How does a small helical protein hold on to a surface made mostly of strands and lined with polar side chains? That is the problem posed by our target, a LysR substrate-binding domain-containing protein from Bacillota. Its site mixes lysines and an arginine with serines, threonines and tyrosines, and a binder has to compensate these groups for any water it displaces.

The target sequence, which may be one domain of the protein, is: MYQWISGSSFACQVTFYATNITLNSAACSHFENIRWVRIGMDPQHKKVAIEPLKKQQIDLGIIPKDQLQKLSLGKGYGRISSKSVMHAIYTQLHVPVDTVKYPAVFNEEQNLLEIDCAQPQ

We begin with this 63-residue minibinder: NPPPAPLNPAEKRAFIAYLRRLVREFRRRNGGEVTEEEMQALFNQVDEYGSDDLEEALFEAMD

A model of the two together, with the target as the first chain:
């Protein structure tokens, strides 16, 4: 019995830059048709989470507008640009202000892309 | 530092043409690819204006 190999086998990976985050192709697959996200952090465990938000969730009006971050998607590439978000991440998680790639896993139960900032790649 | 002044339509068209020219040049240099560092540099220029139209134009140029 053959095991068939997936042609899209790369794990989710995000890159932190000084003022933005980029998502690789695998990470972007969880954000199809998503224009807005919410970004959270868990400094104790050095984790950042990116939550895809559907228009319906935003239209409910319960998410503070200053928590909404625009997600820009291209072919196999996603981008979130915010000086204030990156500043908060760098100051509270104490990760280096440098170009660093981190592994991520999509948590289906919580609907979150979880970024492990303790495992720079 | 204060943000740069918004671009009028003619300036926006000229900036988009400039971005497309740079993408073509980077691809010529790199055998068809725009490097990650080059993409980041271009998007950082676009971010200074905060314009969805400019960002979309840059994504289109990269496709």
């Amino acid at each position: 019995m053959y095991q068939w190999i997936s042609g899209s086998s790369f794990a989710c990976q995000v890159t932190f830059y000084a003022t933005n985050i980029t998502l690789n192709s695998a990470a972007c697959s969880h954000f199809e048709n998503i224009r807005w996200v919410r970004i959270g952090m868990d400094p104790q465990h050095k984790k950042v989470a990116i939550e895809p938000l559907k228009k319906q969730q935003i239209d409910l009006g319960i998410i503070p507008k200053d928590q909404l971050q625009k997600l820009s998607l291209g072919k196999g590439y996603g981008r979130i640009s915010s000086k204030s978000v990156m500043h908060a991440i760098y100051t509270q998680l104490h990760v280096p202000v440098d170009t660093v790639k981190y592994p991520a896993v999509f948590n289906e139960e919580q609907n979150l892309l979880e970024i492990d900032c303790a495992q720079p790649q | 530092n204060p943000p740069p002044a918004p671009l009028n339509p003619a300036e926006k068209r000229a900036f988009i043409a400039y971005l497309r020219r740079l993408v073509r040049e980077f691809r010529r240099r790199n055998g068809g690819e725009v490097t990650e560092e080059e993409m980041q540099a271009l998007f950082n220029q676009v971010d200074e204006y905060g314009s969805d139209d400019l960002e979309e134009a840059l994504f289109e140029a990269m496709d």

All structures here are computed, and every statement about binding is a prediction drawn from a modelled interface, not a measurement.

At the start, the binder's M39, F43 and F59 gather around target Y77, while its E36, D47, D52 and E55 pair with positive target side chains. Each new design is made from the best so far, which we call the working design, and compared with it.

## Design 1: positions 36 and 44

We start with E36->F and N44->T, both in the binder's second helix. E36 forms a salt bridge with target K101, while N44 only grazes target T19, N20 and R79. Predicted binding is much weaker, and the binder cannot be placed reliably. Losing the charge pair may contribute, since phenylalanine is neutral.

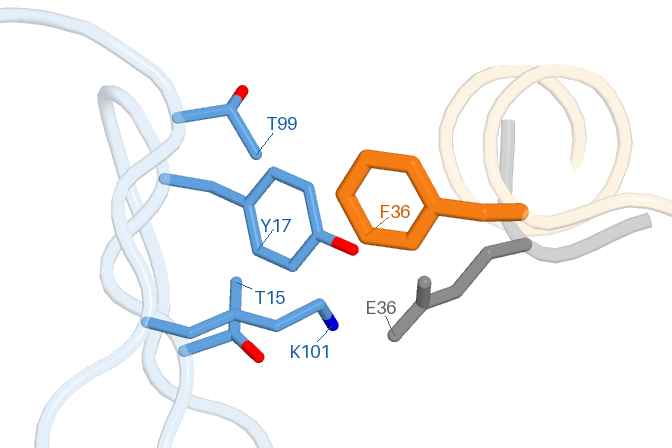
E36->F is laid onto the earlier pose near target T15, Y17, T99 and K101, with the old side chain gray, the new one orange and target residues blue. Only one of the repeated predictions is pictured each time, with dashes for its possible hydrogen bonds; some don't hold up in repeat predictions, and the text doesn't count them.

## Design 2: positions 40 and 55

Next come Q40->M and E55->N. Q40 rests against target Y17 and hydrogen-bonds to target N20. E55, in the third helix, forms salt bridges with the target's K70 and R79 and a hydrogen bond with its S72. The result is far weaker predicted binding, with no dependable pose. Each substitution removes a charge or polar group, so either could be responsible.

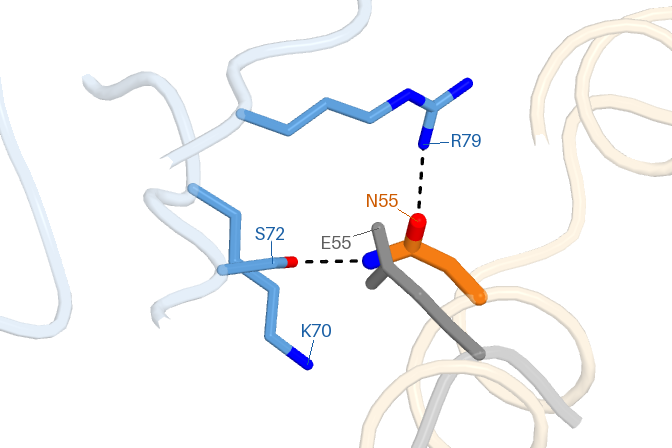
E55->N is shown with target K70, S72 and R79.

## Design 3: positions 44 and 52

Now consider N44->G with D52->Y. N44 makes only glancing contact, whereas D52 pairs with target K70. Predicted binding is weaker, and the binder's placement is uncertain. Tyrosine gives up the negative charge, and glycine may also loosen the helix.

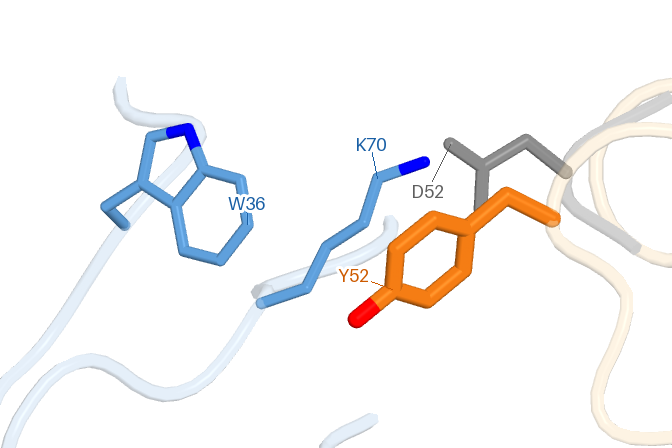
D52->Y is shown with target W36 and K70.

## Design 4: positions 36 and 55

Here E36->D shortens the acid that reaches target K101, and E55->R reverses the charge facing target K70, S72 and R79. Binding is predicted to weaken. With no trustworthy pose, we can only infer that aspartate falls short, or that arginine is repelled by its positive neighbours.

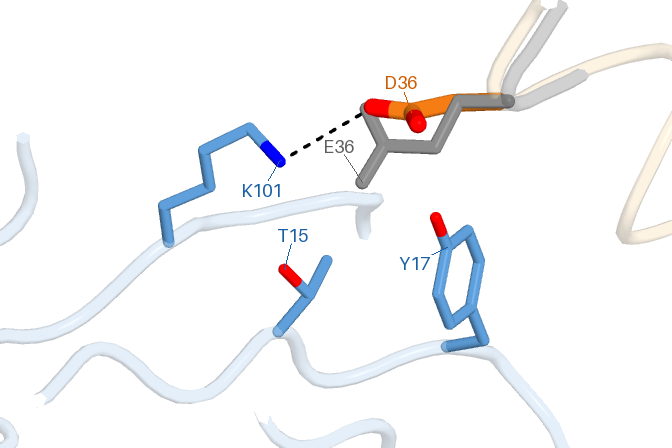
E36->D appears beside target T15, Y17 and K101.

## Design 5: positions 40 and 59

Q40->S shrinks the side chain touching target Y17 and N20, and F59->Y adds a hydroxyl to the ring lying across target S72, L73, G74 and Y77. Together they give much weaker predicted binding and no clear arrangement. Serine may not reach far enough, or the new tyrosine hydroxyl may be costly to bury.

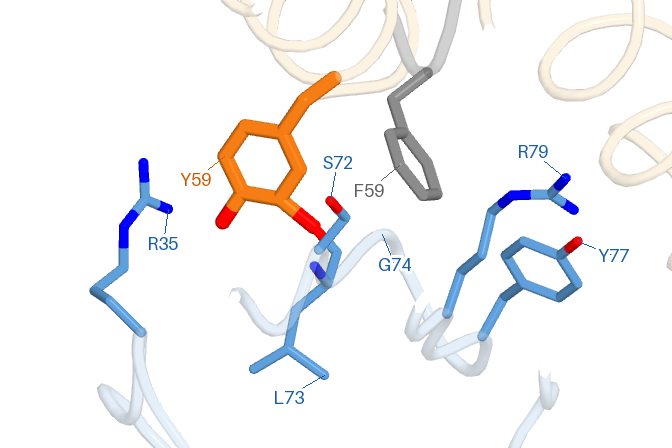
F59->Y appears with target R35, S72, L73, G74, Y77 and R79.

## Design 6: positions 36 and 44

With E36->Q and N44->F, the partner of target K101 becomes neutral and a lightly engaged residue becomes aromatic. Predicted binding comes out weaker, and no convincing complex emerges. Glutamine keeps glutamate's shape, which hints that charge matters, although the added ring could equally be responsible.

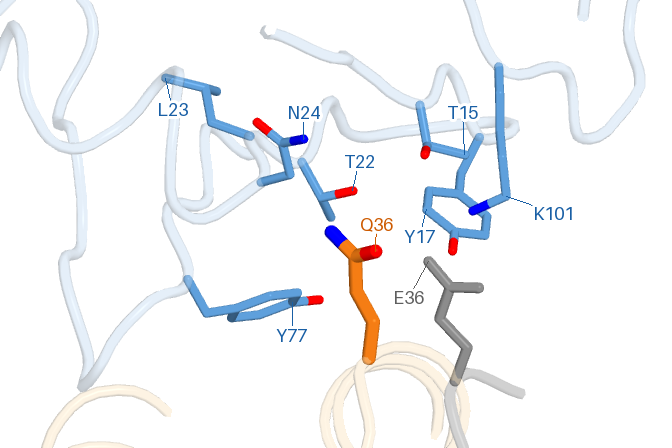
E36->Q is drawn among target residues including T15, Y17, Y77 and K101.

## Design 7: positions 36 and 59

This design combines E36->M, at the salt bridge to target K101, with F59->V, at the contact with target S72, L73, G74 and Y77. Modelled binding is far weaker, and the pose is unresolved. Methionine cannot form the bridge and valine may cover too little surface, but we cannot separate these effects.

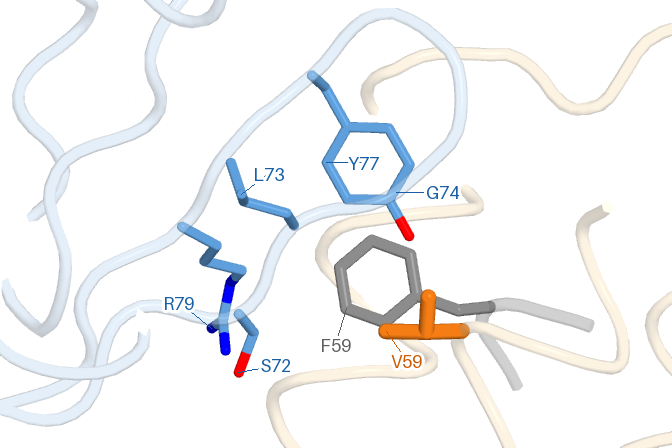
F59->V is shown with target S72, L73, G74, Y77 and R79.

## Design 8: position 52

A single substitution, D52->W, puts a large ring in place of the acid paired with target K70. Predicted binding weakens, leaving no reliable pose to inspect. This time the effect belongs to one position, and it suggests that a small acid suits this lysine better than aromatic bulk.

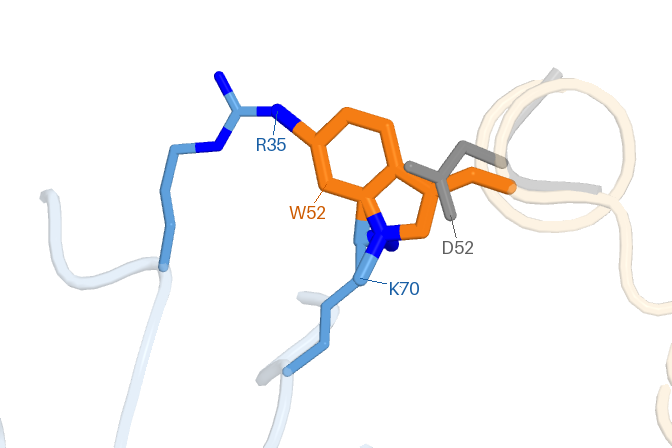
D52->W is drawn near target R35 and K70.

## Design 9: positions 43 and 44

F43->I and N44->L change neighbours in the second helix. F43 lies against target Y77 and R79, and N44 brushes target T19, N20 and R79. We get much weaker predicted binding, without a settled placement. A flat ring can lie along tyrosine and arginine in a way that branched isoleucine probably cannot, though leucine may contribute too.

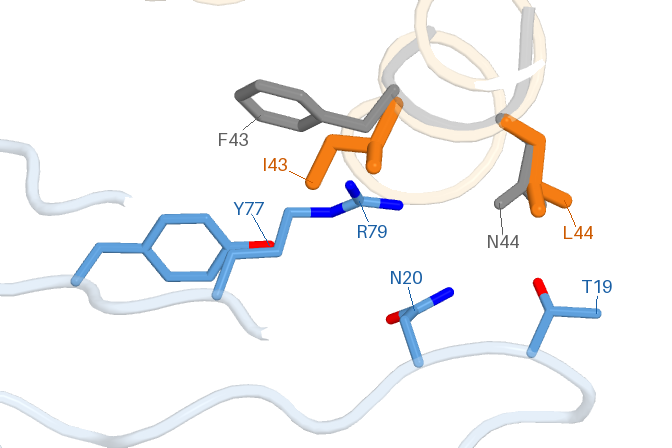
F43->I and N44->L are laid onto the earlier pose beside target T19, N20, Y77 and R79.

## Design 10: positions 4 and 59

Now take P4->L with F59->I. P4 sits in a loop without lasting target contact, and F59 covers target S72, L73, G74 and Y77. Predicted binding is much stronger, and both substitutions enter the working design.

L4 makes no lasting contact either, and I59 only skims the residues that the ring covered. Elsewhere, binder N1 gains a backbone hydrogen bond to target K83. Replacing proline may free the binder's amino terminus to reach it, but the contacts do not readily explain so large a gain, and neither substitution can take the credit alone.

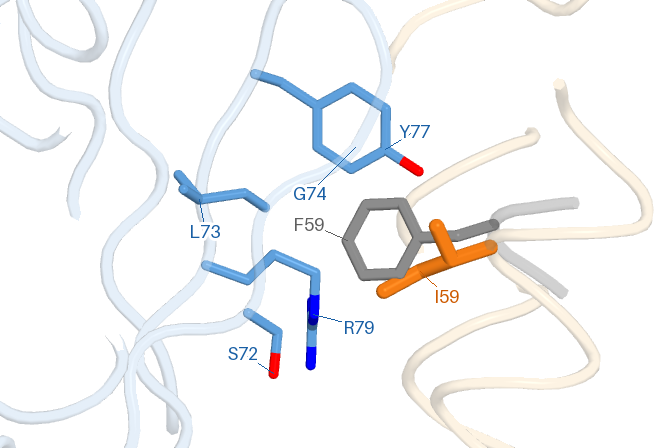
F59->I is shown with target S72, L73, G74, Y77 and R79.

## Design 11: positions 52 and 55

D52->S and E55->Y replace the acids that share target K70, with E55 also engaging target R79 and S72. Binding is expected to be far weaker, and the binder finds no well-defined position. The likely reason is that neutral hydroxyls cannot balance this concentration of positive charge.

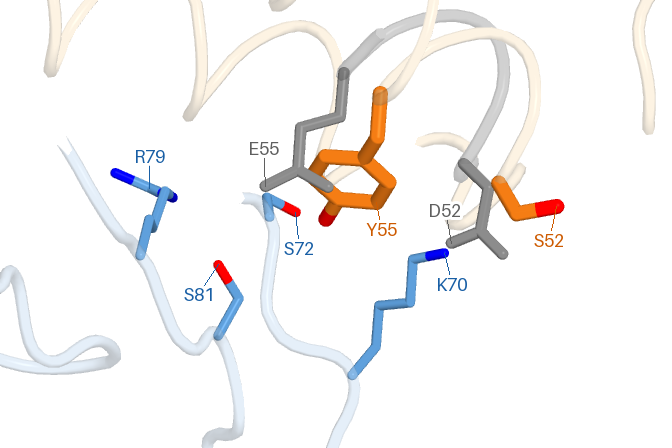
D52->S and E55->Y appear with target K70, S72, R79 and S81.

## Design 12: position 50

G50->E adds an acid to the loop between the second and third helices, where glycine has no regular target partner. Predicted binding is stronger, so the working design keeps it. E50 forms a salt bridge with target K83, which plausibly explains the gain: it adds a charge pair without sacrificing an interface side chain.

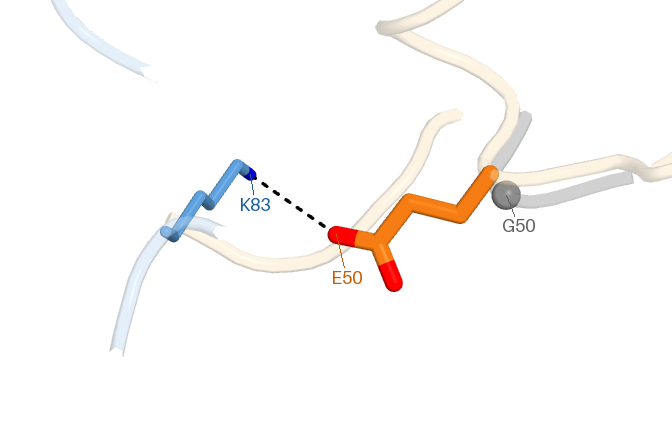
G50->E is drawn beside target K83.

## Design 13: position 39

M39->W enlarges a second-helix residue that leans on target Y77. The prediction is for much weaker binding. W39 still meets that tyrosine, as binder E36 now does, and binder Q40 and N44 gain hydrogen bonds to target R79. However, binder E55 loses its salt bridge to R79, and binder D52 no longer packs against target K70. The rigid ring seems to shift the interface at these acids' expense.

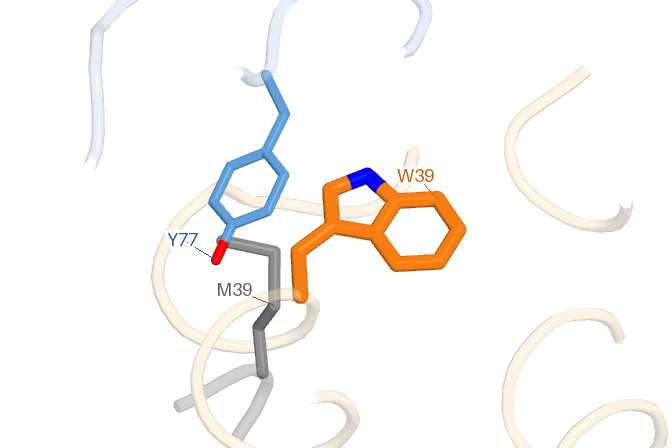
M39->W is shown against target Y77.

## Design 14: positions 43 and 55

F43->I replaces the ring against target Y77 and R79, while E55->D shortens the acid serving target K70, S72 and R79. Predicted binding is far weaker, with no credible pose. Aspartate keeps the charge but may lack the reach, although the missing ring could account for the result.

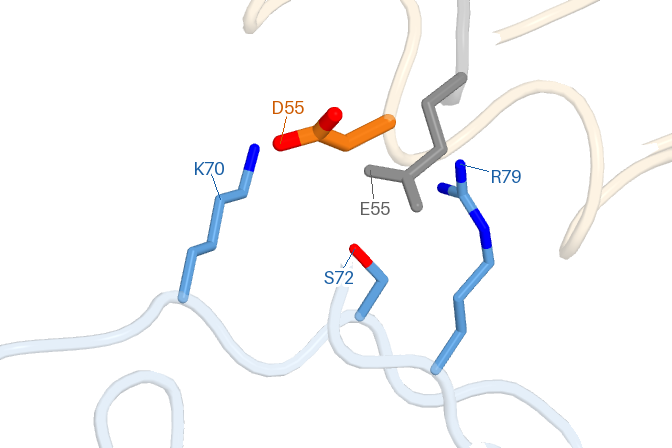
E55->D appears with target K70, S72 and R79.

## Design 15: positions 43 and 62

Here F43->W enlarges the ring on target Y77 and R79, and M62->I alters a third-helix residue that scarcely reaches that tyrosine. This pair greatly weakens predicted binding.

W43 keeps those partners and adds target S72, while I62 has no persistent contact. Binder Q40 and N44 gain hydrogen bonds to target R79, and binder D63 meets target K75. Yet binder E55 again loses its bridge to R79, and binder D52 its packing on target K70. The resemblance to design 13 suggests that extra bulk disturbs this charged cluster.

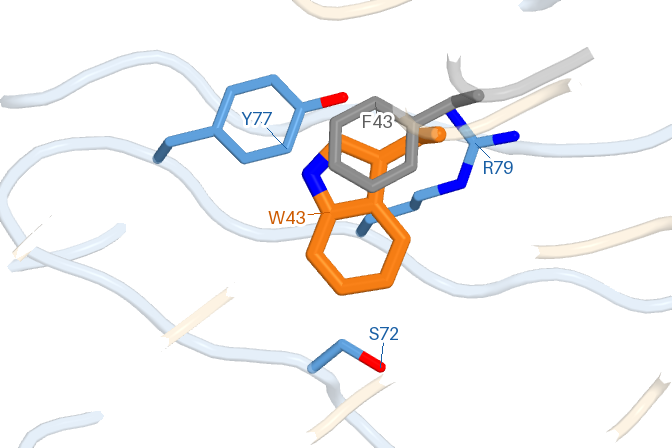
F43->W is drawn with target S72, Y77 and R79.

## Design 16: position 43

Now F43->I is tried alone, at the same contact with target Y77 and R79. Predicted binding is much weaker, and the geometry is uncertain. This substitution is therefore enough to produce a large loss, so designs 9 and 14 say little about their other substitutions. Taken with the tryptophan result, it suggests that both flatness and size matter here.

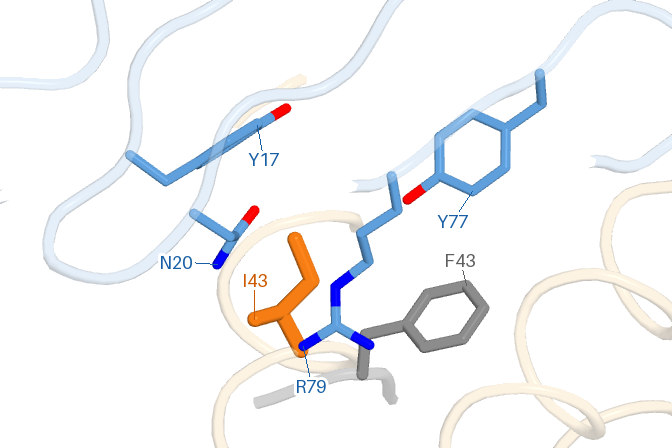
F43->I is shown with target Y17, N20, Y77 and R79.

## Design 17: positions 25 and 39

E25->A changes a first-helix residue with no stable target contact, and M39->R changes one resting on target Y77. Predicted binding strengthens, and both join the working design.

A25 remains unengaged, R39 lies against the tyrosine, and binder I59 now settles onto target S72. Arginine is flexible and can offer a positive group to an aromatic ring, so it may fit where tryptophan does not. Alanine may also stabilize its helix, so the credit remains open.

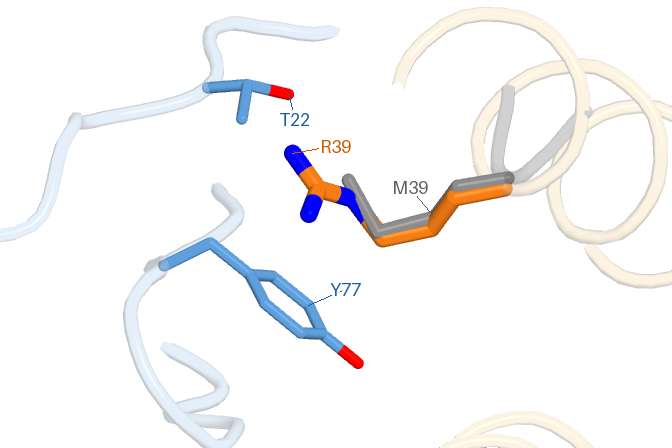
M39->R appears beside target T22 and Y77.

## Design 18: positions 47 and 59

D47->E lengthens the second-helix acid paired with target R79, and I59->R adds a positive charge where isoleucine touches target S72. Modelled binding becomes much weaker.

E47 keeps the bridge and hydrogen-bonds to target T19 and S81, R59 contacts target G74, and binder Q40 gains a hydrogen bond to target R79. But binder E55 loses its bridge to target K70 and its hydrogen bond to target S72, which probably outweighs those additions.

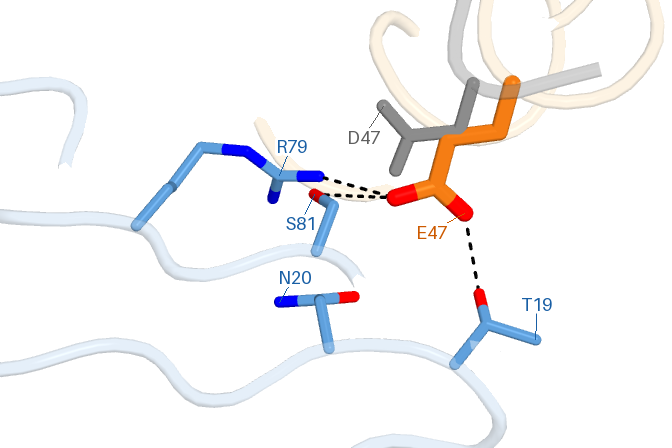
D47->E is drawn with target T19, N20, R79 and S81.

## Design 19: position 47

D47->K reverses the charge of that same partner of target R79. Predicted binding is far weaker, and no pose can be trusted. Most likely, an attraction to the arginine has become a repulsion.

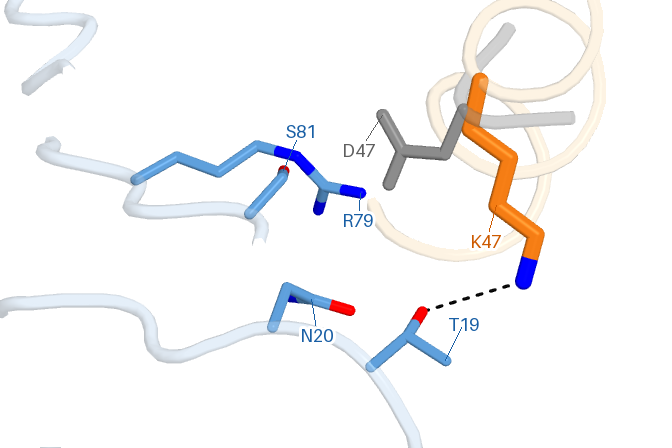
D47->K is drawn with target T19, N20, R79 and S81.

## What this target wants

The best design overall is design 17, carrying P4->L, E25->A, M39->R, G50->E and F59->I. Its interface is confidently modelled, and its predicted binding is much stronger than the starting design's.

Its sequence is: NPPLAPLNPAEKRAFIAYLRRLVRAFRRRNGGEVTEEERQALFNQVDEYESDDLEEALIEAMD

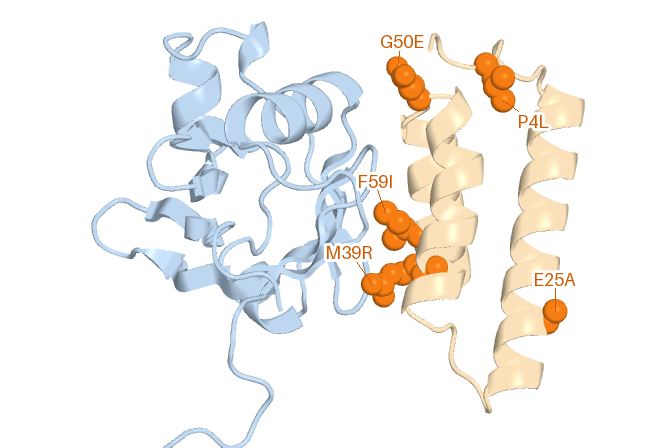
The whole final complex shows the target in pale blue and the binder in pale orange, with side chains that differ from the start as orange spheres.

The predictions favor binder acids placed to meet the target's positive side chains: D47 for R79, E50 for K83, D52 for K70, E55 for both K70 and R79, and E36 for K101. Single substitutions support the first three, while the evidence for E55 and E36 comes from paired changes. The binder's N1 backbone also reaches target K83.

Around the target's tyrosines, the predictions favor phenylalanine at binder position 43, against target Y77 and R79, and a long, flexible side chain such as arginine or methionine at 39. Binder Q40 stays against target Y17. Isoleucine at binder position 59 appears to suit target S72, though its benefit is never separated from that of P4->L.

They disfavor neutralizing or reversing the interface acids, replacing binder F43 with isoleucine, and placing tryptophan at 39, 52 or probably 43. Above all, watch the binder's E55 and D52: designs that disturb their contacts are predicted to bind more weakly, even when new hydrogen bonds appear elsewhere.